# Fitting a nanobody to archease

Our target was the protein archease from a Chloroflexota bacterium: MNAEFEIMEHTADVGIIAYGDNLSELFANAAKGLFSLIAELDNIEEGMFRDMEVTAPDRESLLVTWLNELIYLFDTENIIFRKFDIVQLDEKHLKARSYGRKVNATKHEIKTGVKAATYHMLEIKKTNGYQARVVFDI

The starting nanobody, numbered sequentially like the target, was: EVQLVESGGGVVQPGGSLRLSCAASGFTISWNYMYWYRQAAGIERELIATIMRQDRKIYVDSVKGRFTISRDNSENTMYLQMNSLRAEDTGLYYCARFGEFRSSTEYWGQGTLVTVSS

This is the structural model for those sequences.
Amino acid sequence: MNAEFEIMEHTADVGIIAYGDNLSELFANAAKGLFSLIAELDNIEEGMFRDMEVTAPDRESLLVTWLNELIYLFDTENIIFRKFDIVQLDEKHLKARSYGRKVNATKHEIKTGVKAATYHMLEIKKTNGYQARVVFDI
Amino acid sequence: EVQLVESGGGVVQPGGSLRLSCAASGFTISWNYMYWYRQAAGIERELIATIMRQDRKIYVDSVKGRFTISRDNSENTMYLQMNSLRAEDTGLYYCARFGEFRSSTEYWGQGTLVTVSS
Repeated sequence: MNAEFEIMEHTADVGIIAYGDNLSELFANAAKGLFSLIAELDNIEEGMFRDMEVTAPDRESLLVTWLNELIYLFDTENIIFRKFDIVQLDEKHLKARSYGRKVNATKHEIKTGVKAATYHMLEIKKTNGYQARVVFDI
Repeated sequence: EVQLVESGGGVVQPGGSLRLSCAASGFTISWNYMYWYRQAAGIERELIATIMRQDRKIYVDSVKGRFTISRDNSENTMYLQMNSLRAEDTGLYYCARFGEFRSSTEYWGQGTLVTVSS
């Protein structure tokens, strides 16, 4: 079984556990997990994209910053992203192309409003592959 | 030239409040992610709060509910309002900004000392 992510609930908070064979897959799958909380993804077309560049002081902060940039784009440009191509990634820098479609309220099912990815219980660890826990403020 | 200057530190009693300032020059504070860190003696600096675009604010658990990060774009200054201070909040407080894509440059102030003691 190759889970990309799992939804977790923790008290009043909602989060994900994302998985990847490498950090690029991990970051992409975390972003997919975020948008699965925001919207139903099965019918989202990938007809548009945004190029994104993000920096942060370490890889955990980079993950949170990456997810918060995506939330920002959803909030300001009304784009549901469903596919994420991580072009470059190191401990402090990420470059990606994120694919999706502008929200169409008559066609798209919006689920949960996500205010932010948080530092609460934030963890990236490596066992056989990579795993990350991210808690969201809703 | 990018510069960050912290101020507002001092000595306060447990339960007291302080407001720290971070005056920025050489860049526009509202277009950047800004960070507050603190460092107790003999310990690595720890991140405590981040302010992002559209003033999205993120806190670590140890300060959430007690500290508020904010900024005044007209003064190009970031703030940290610290309420309900505890002895474990004692330390040197730094504001920070990190470099743009491809850059490993880190921009730090000199720090401002906060001492919480009875």

Nothing here was measured in a lab; every structure and every effect came from a prediction.

## CDR2 and the target's helix

The first variant carried R56Q in CDR2 and S104G in CDR3, and predicted affinity was far lower. The binder's Arg56 had rested against the target's Asn68 and Ala116, with a salt bridge to Asp75 and a hydrogen bond to the Lys115 backbone. Binder Ser104 had no steady partner. We might suspect the arginine, but the mutations came together, and the model could not place the variant reliably.

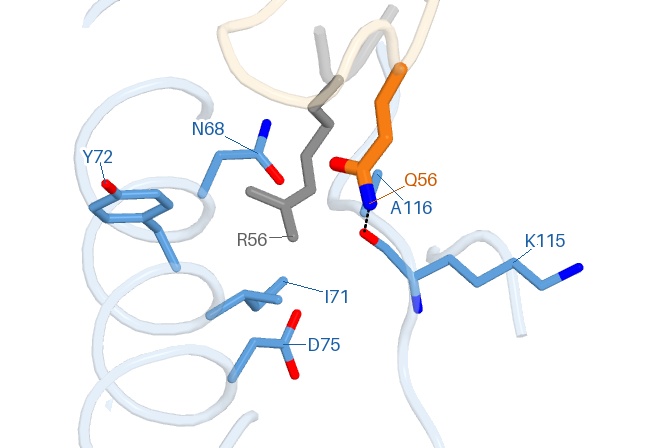
R56Q near target Asn68, Asp75, Lys115 and Ala116, with the old side chain gray, the new one orange and target residues blue. Each close-up shows one of several predicted models, with close polar atoms joined by dashes; the text follows the consensus of the predictions, so the two can differ.

With Y33F in CDR1, plus T50S and R56G in CDR2, computed binding went down steeply. Binder Tyr33 and Thr50 had hydrogen-bonded to target Glu69 and Tyr119, respectively. The mutations removed a hydroxyl, a methyl and an entire charged side chain, and any of these losses could explain why no dependable complex emerged.

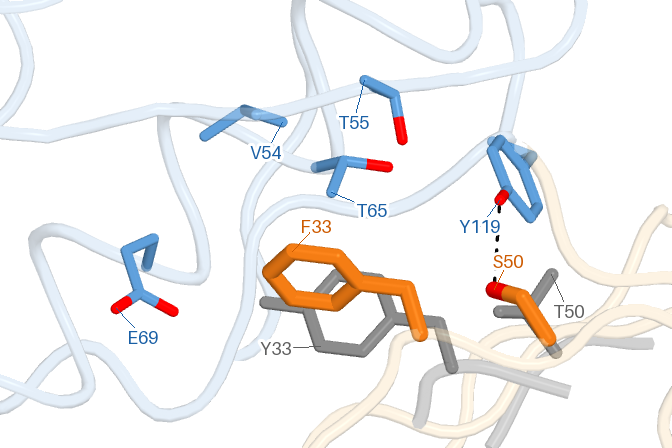
Y33F and T50S beside target Thr65, Glu69 and Tyr119.

What about I58V alone, in CDR2? Predicted binding was essentially unchanged. Valine lay against the target's Thr118 and Tyr119 as isoleucine had, so the extra carbon seemed dispensable. The starting design remained our template, the best so far.

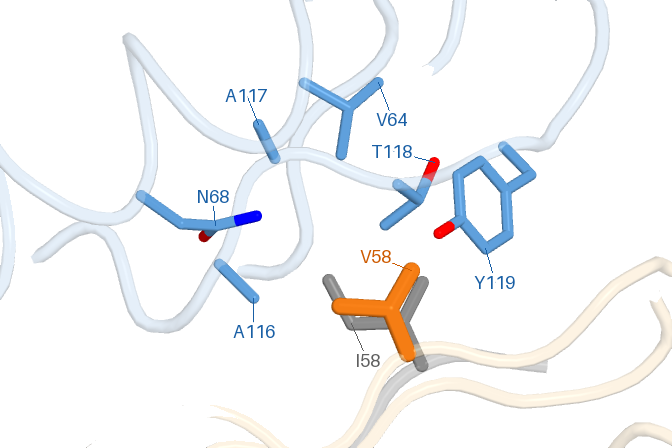
I58V beside target Thr118 and Tyr119.

Y33N, M52Y and S104G together made the nanobody much less likely to bind, by the model. Its Tyr33 had covered target Thr65, and its Met52 target Asn68. Shrinking one side chain while enlarging the other may have spoiled the fit along this helix, though the new arrangement was uncertain.

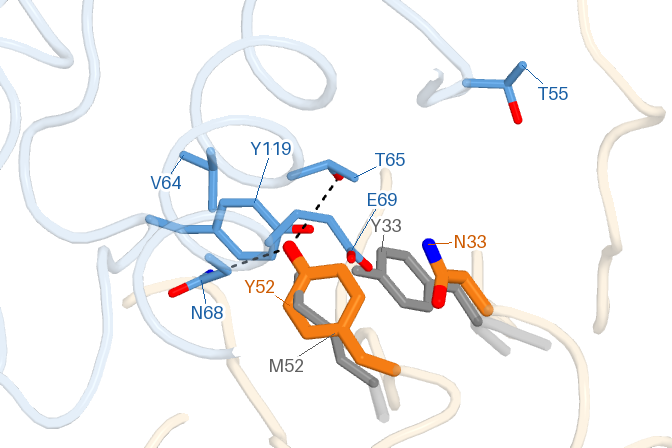
M52Y and Y33N near target Thr65, Asn68 and Glu69.

Next came Q54I in CDR2 with G99L and S104I in CDR3, and predicted binding was greatly reduced. Binder Gln54 had leaned on target Tyr72, while binder Gly99 grazed target Thr55. Leucine might have crowded a spot suited to glycine, but there was no trustworthy structure to check.

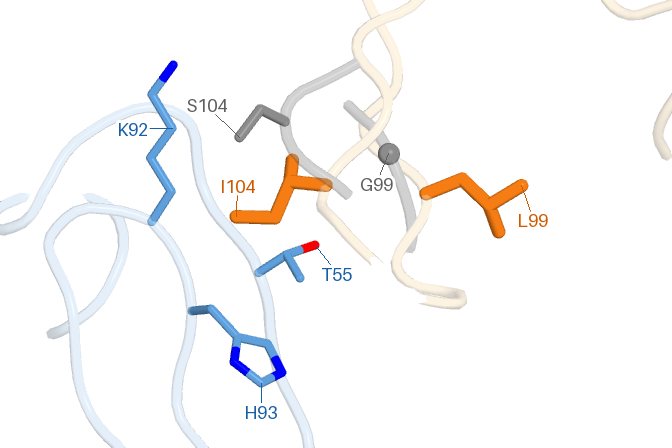
S104I and G99L near target Thr55, Lys92 and His93.

## Opposite the target's Glu69 and Tyr72

The CDR2 pair M52T and R53L gave much lower predicted affinity. Binder Arg53 had formed a salt bridge with target Glu69 and rested on Tyr72. Leucine offered no charge, threonine had less reach than methionine toward target Asn68, and the binder's placement became unclear.

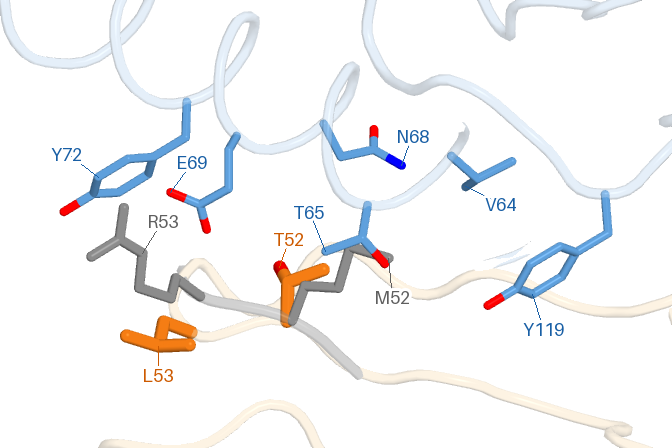
R53L and M52T, overlaid on the earlier design's pose, near target Asn68, Glu69 and Tyr72.

R53S by itself sent computed binding sharply down. The model found no convincing complex, and this time a single mutation was responsible. Serine, short and neutral, presumably could neither pair with the target's Glu69 nor cover its Tyr72.

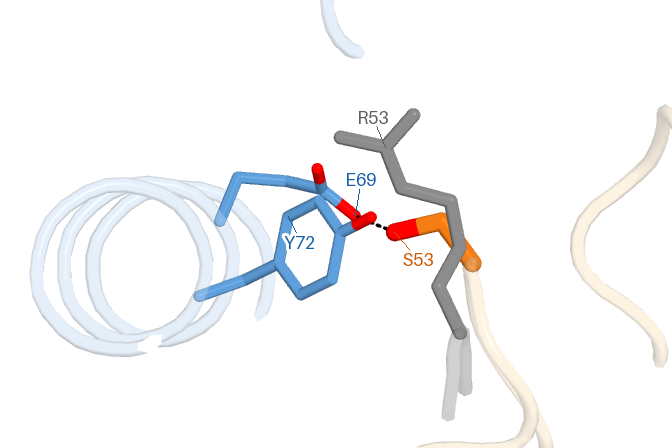
R53S beside target Glu69 and Tyr72.

When R53K came with Y59F and G99F, predicted binding was heavily reduced. Lysine kept the charge facing target Glu69 but lacked arginine's broad, flat tip. Binder Tyr59 and Gly99 had only brushed target Tyr119 and Thr55, respectively. Without a reliable structure or separate variants, the cause stayed open.

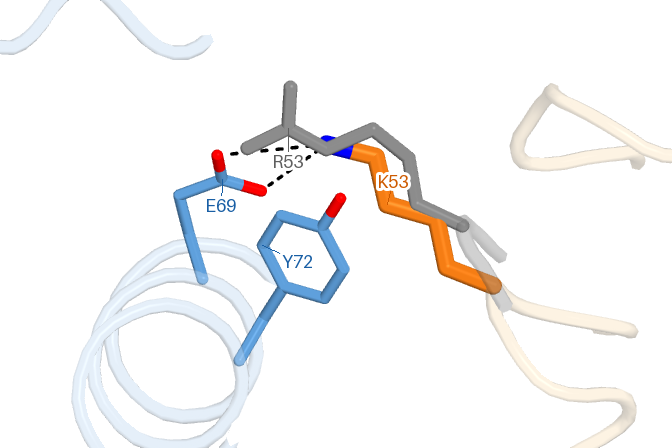
R53K beside target Glu69 and Tyr72.

Then came M52L and Q54N in CDR2, with T105E in CDR3, and predicted affinity was far higher. The binder's Leu52 still met target Asn68, its shorter Asn54 only skimmed target Tyr72 and Asp75, and position 105 had no steady contact before or after. Elsewhere, binder Tyr33 gained a hydrogen bond to the target's Glu69 backbone, binder Tyr35 gained one to target Thr65, and framework Tyr37 reached target Pro57.

Meanwhile, binder Arg56 let go of target Asn68, Ala116 and Asp75, so its salt bridge was apparently not essential. Perhaps the nanobody had settled more snugly against the helix, though no single mutation could take the credit. This variant became the template.

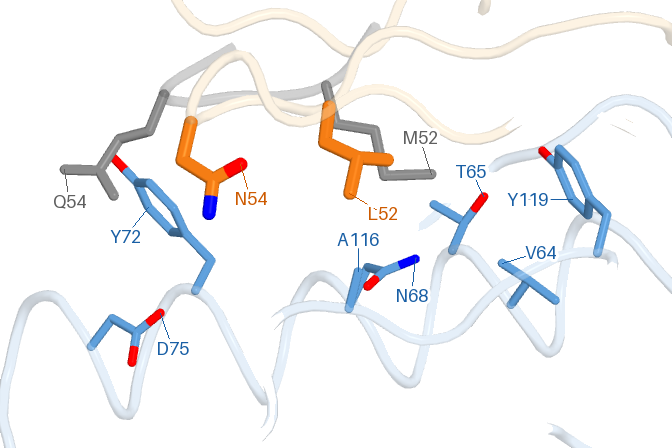
M52L and Q54N near target Asn68, Tyr72 and Asp75.

Adding W31Y in CDR1 and E100P in CDR3 improved predicted binding, and both were kept. Binder position 31 grazed target Tyr72 either way, and position 100 stayed lightly against target Thr55. The neighboring Phe101, however, gained packing against the target's Gln88, His93 and Leu94, while binder Ser104 lost a backbone hydrogen bond to that histidine. Proline may have stiffened the loop usefully, or removing an acid near target Glu53 may have helped.

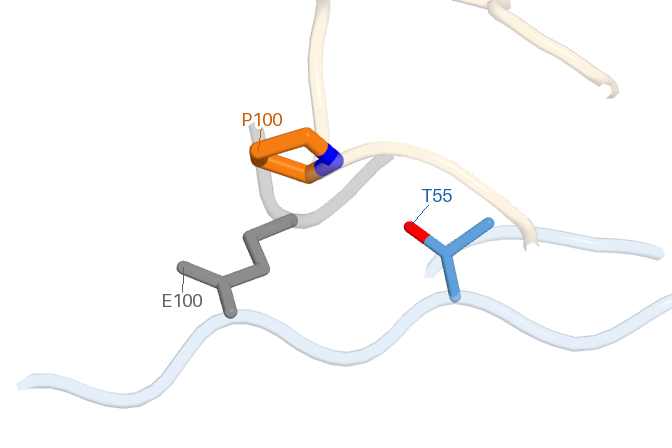
E100P beside target Thr55.

On this template, N54D lowered predicted affinity. Both side chains rested on target Tyr72, but aspartate brought a negative charge near target Asp75, a plausible source of repulsion. Although hydrogen bonds appeared elsewhere, binder Tyr33 lost its bond to the target's Glu69 backbone, and binder Ile58 left target Thr118.

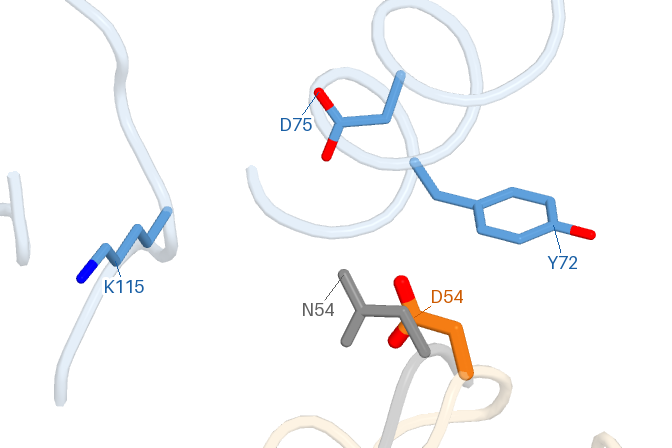
N54D near target Tyr72, Asp75 and Lys115.

With R53H, the model judged the nanobody far less likely to bind. Histidine still touched the target's Glu69 and Tyr72, but a hydrogen bond replaced the salt bridge. Taken with serine, this suggested that the site needed a long, positively charged side chain.

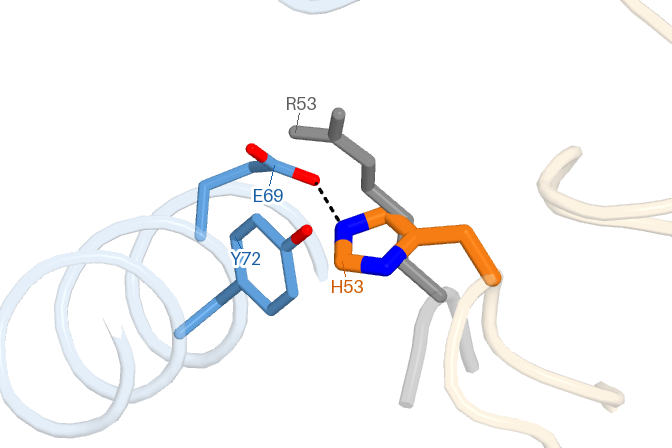
R53H beside target Glu69 and Tyr72.

## Around the target's Pro57 and Tyr119

Computed binding went up with Y35W in CDR1, which joined the template. Tyrosine had lain on target Pro57 and hydrogen-bonded to Thr65; tryptophan gave up that bond and covered Ala56 as well as Pro57. The broader ring probably suited this nonpolar patch. The binder's Tyr37 and Asp61 also gained hydrogen bonds to target Asp58 and the Met121 backbone, respectively.

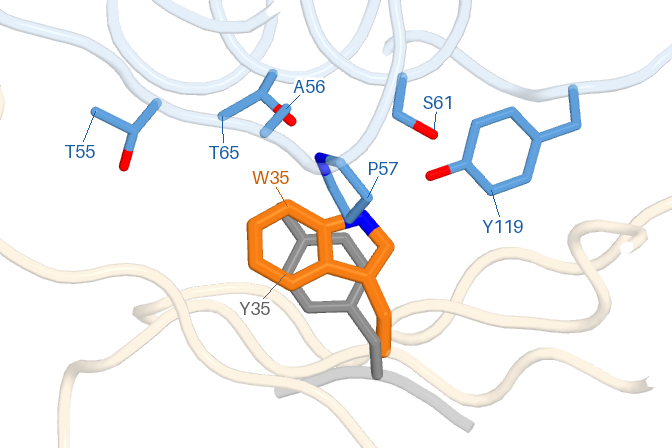
Y35W near target Ala56, Pro57 and Thr65.

Y33F returned, now with T50R, and predicted binding was severely reduced. Phenylalanine could not make the hydrogen bonds from binder Tyr33 to target Glu69, and arginine was perhaps too bulky for threonine's place against target Tyr119. The complex was too uncertain to distinguish these explanations.

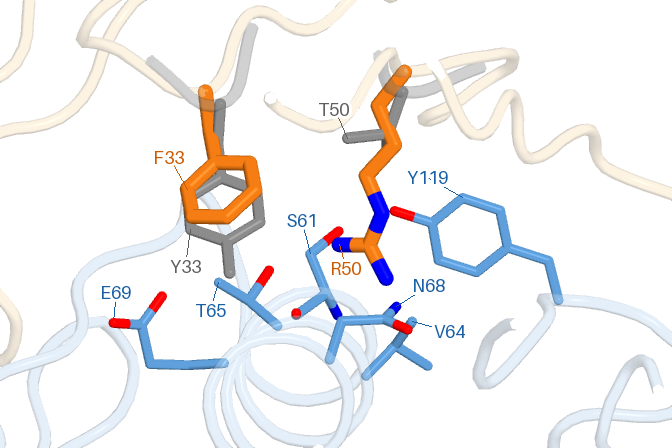
Y33F and T50R, overlaid on the earlier design's pose, near target Thr65, Glu69 and Tyr119.

For the CDR2 combination L52H, R53K and I58N, predicted affinity was much lower. Lysine preserved the salt bridge to target Glu69, histidine traded packing on target Asn68 for contacts with Glu69 and Tyr72, and asparagine bonded to the target's Ala117 backbone. Yet target Tyr119 lost its hydrogen bond with binder Thr50 and its packing with binder Val60. New polar contacts apparently did not make up for the old fit.

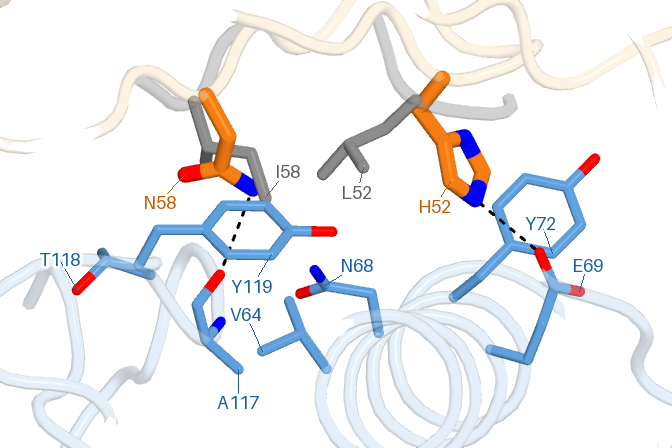
I58N and L52H near target Glu69, Tyr72, Ala117 and Tyr119.

## CDR3 and the target's strands

W35N, together with F98N and F101T in CDR3, drove computed binding far down. The binder's Trp35 and Phe98 had both covered target Ala56 and Pro57, while its Phe101 spread across the target's strands, from Glu53 and Thr55 to His93 and Lys95. Small polar residues probably left too much of that surface bare, and the model found no clear placement.

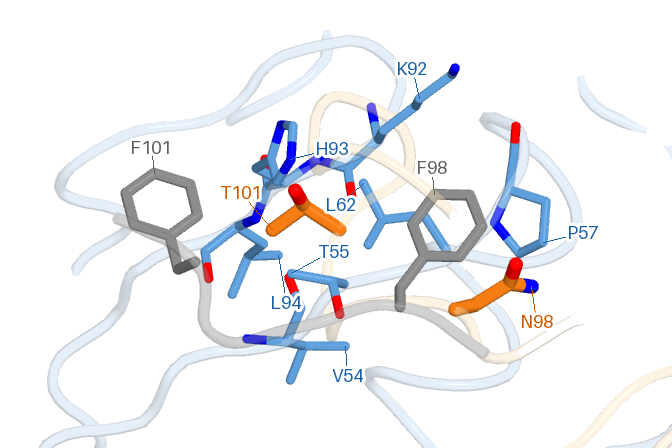
F101T and F98N, overlaid on the earlier design's pose, near target Thr55, Pro57 and His93.

I58Q, F98L and E106I made binding less likely, by the model. Binder Gln58 kept isoleucine's partners, but Leu98 retained only target Thr55. Binder Ile106 packed against target Thr55, Ala56 and Pro57 at the cost of the salt bridge to Lys92. Target Tyr119 again lost its contacts with binder Thr50 and Val60, which may also have mattered.

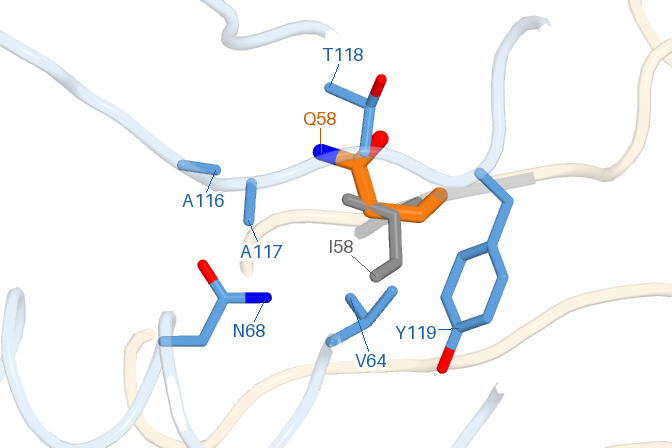
I58Q beside target Thr118 and Tyr119.

F98N with F101H left predicted affinity about the same, and the template stayed. Binder Asn98 held only target Thr55, and binder His101 scarcely reached target Glu53. The binder's Trp35 gained a hydrogen bond to target Tyr119, and its Tyr37 packed against target Asp58. Those gains may have compensated, but the contacts did not fully explain the tolerance.

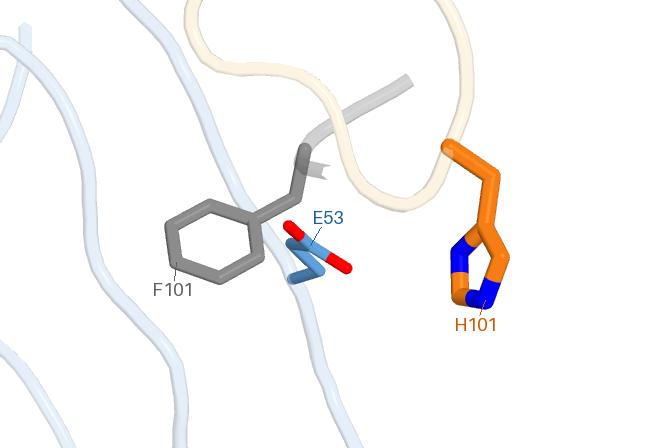
F101H near target Glu53, with the old binder overlaid on the new pose.

## The interface as a whole

The best design carried W31Y, Y35W, M52L, Q54N, E100P and T105E, and its predicted affinity was far higher than at the start, with a confidently modelled interface: EVQLVESGGGVVQPGGSLRLSCAASGFTISYNYMWWYRQAAGIERELIATILRNDRKIYVDSVKGRFTISRDNSENTMYLQMNSLRAEDTGLYYCARFGPFRSSEEYWGQGTLVTVSS

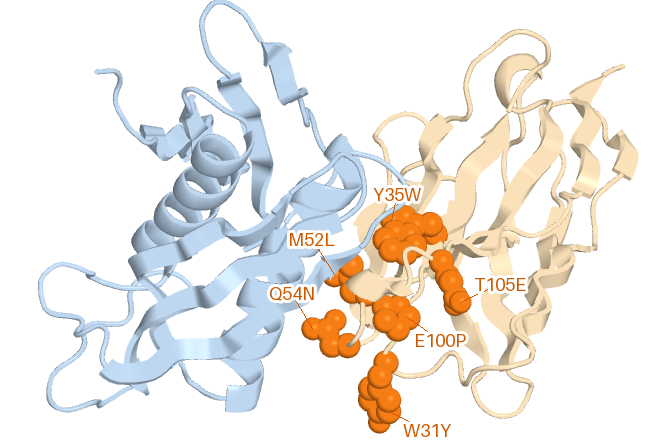
The final complex, with the target pale blue, the binder pale orange and side chains that differ from the start as orange spheres.

So what did this target want? Most clearly, the predictions favored arginine at binder position 53, pairing with target Glu69 and lying against Tyr72. Around it, they favored the binder's Tyr33 with its hydroxyl, an aliphatic Leu52 and a neutral Asn54, although 33 and 52 were only ever changed alongside other positions.

They also favored a broad aromatic ring at binder position 35, over target Ala56 and Pro57. Against target Tyr119, the best design kept a small, hydrogen-bonding Thr50 and a branched nonpolar residue at 58. In CDR3 it kept Glu106 opposite target Lys92, while its Phe98 and Phe101 proved replaceable despite their extensive packing.

The things to avoid, by these predictions, were a short or uncharged residue at binder position 53, an acid at 54, and combinations that removed the Tyr33 hydroxyl, stripped the rings from 35, 98 and 101 together, or loosened the hold on the target's Tyr119.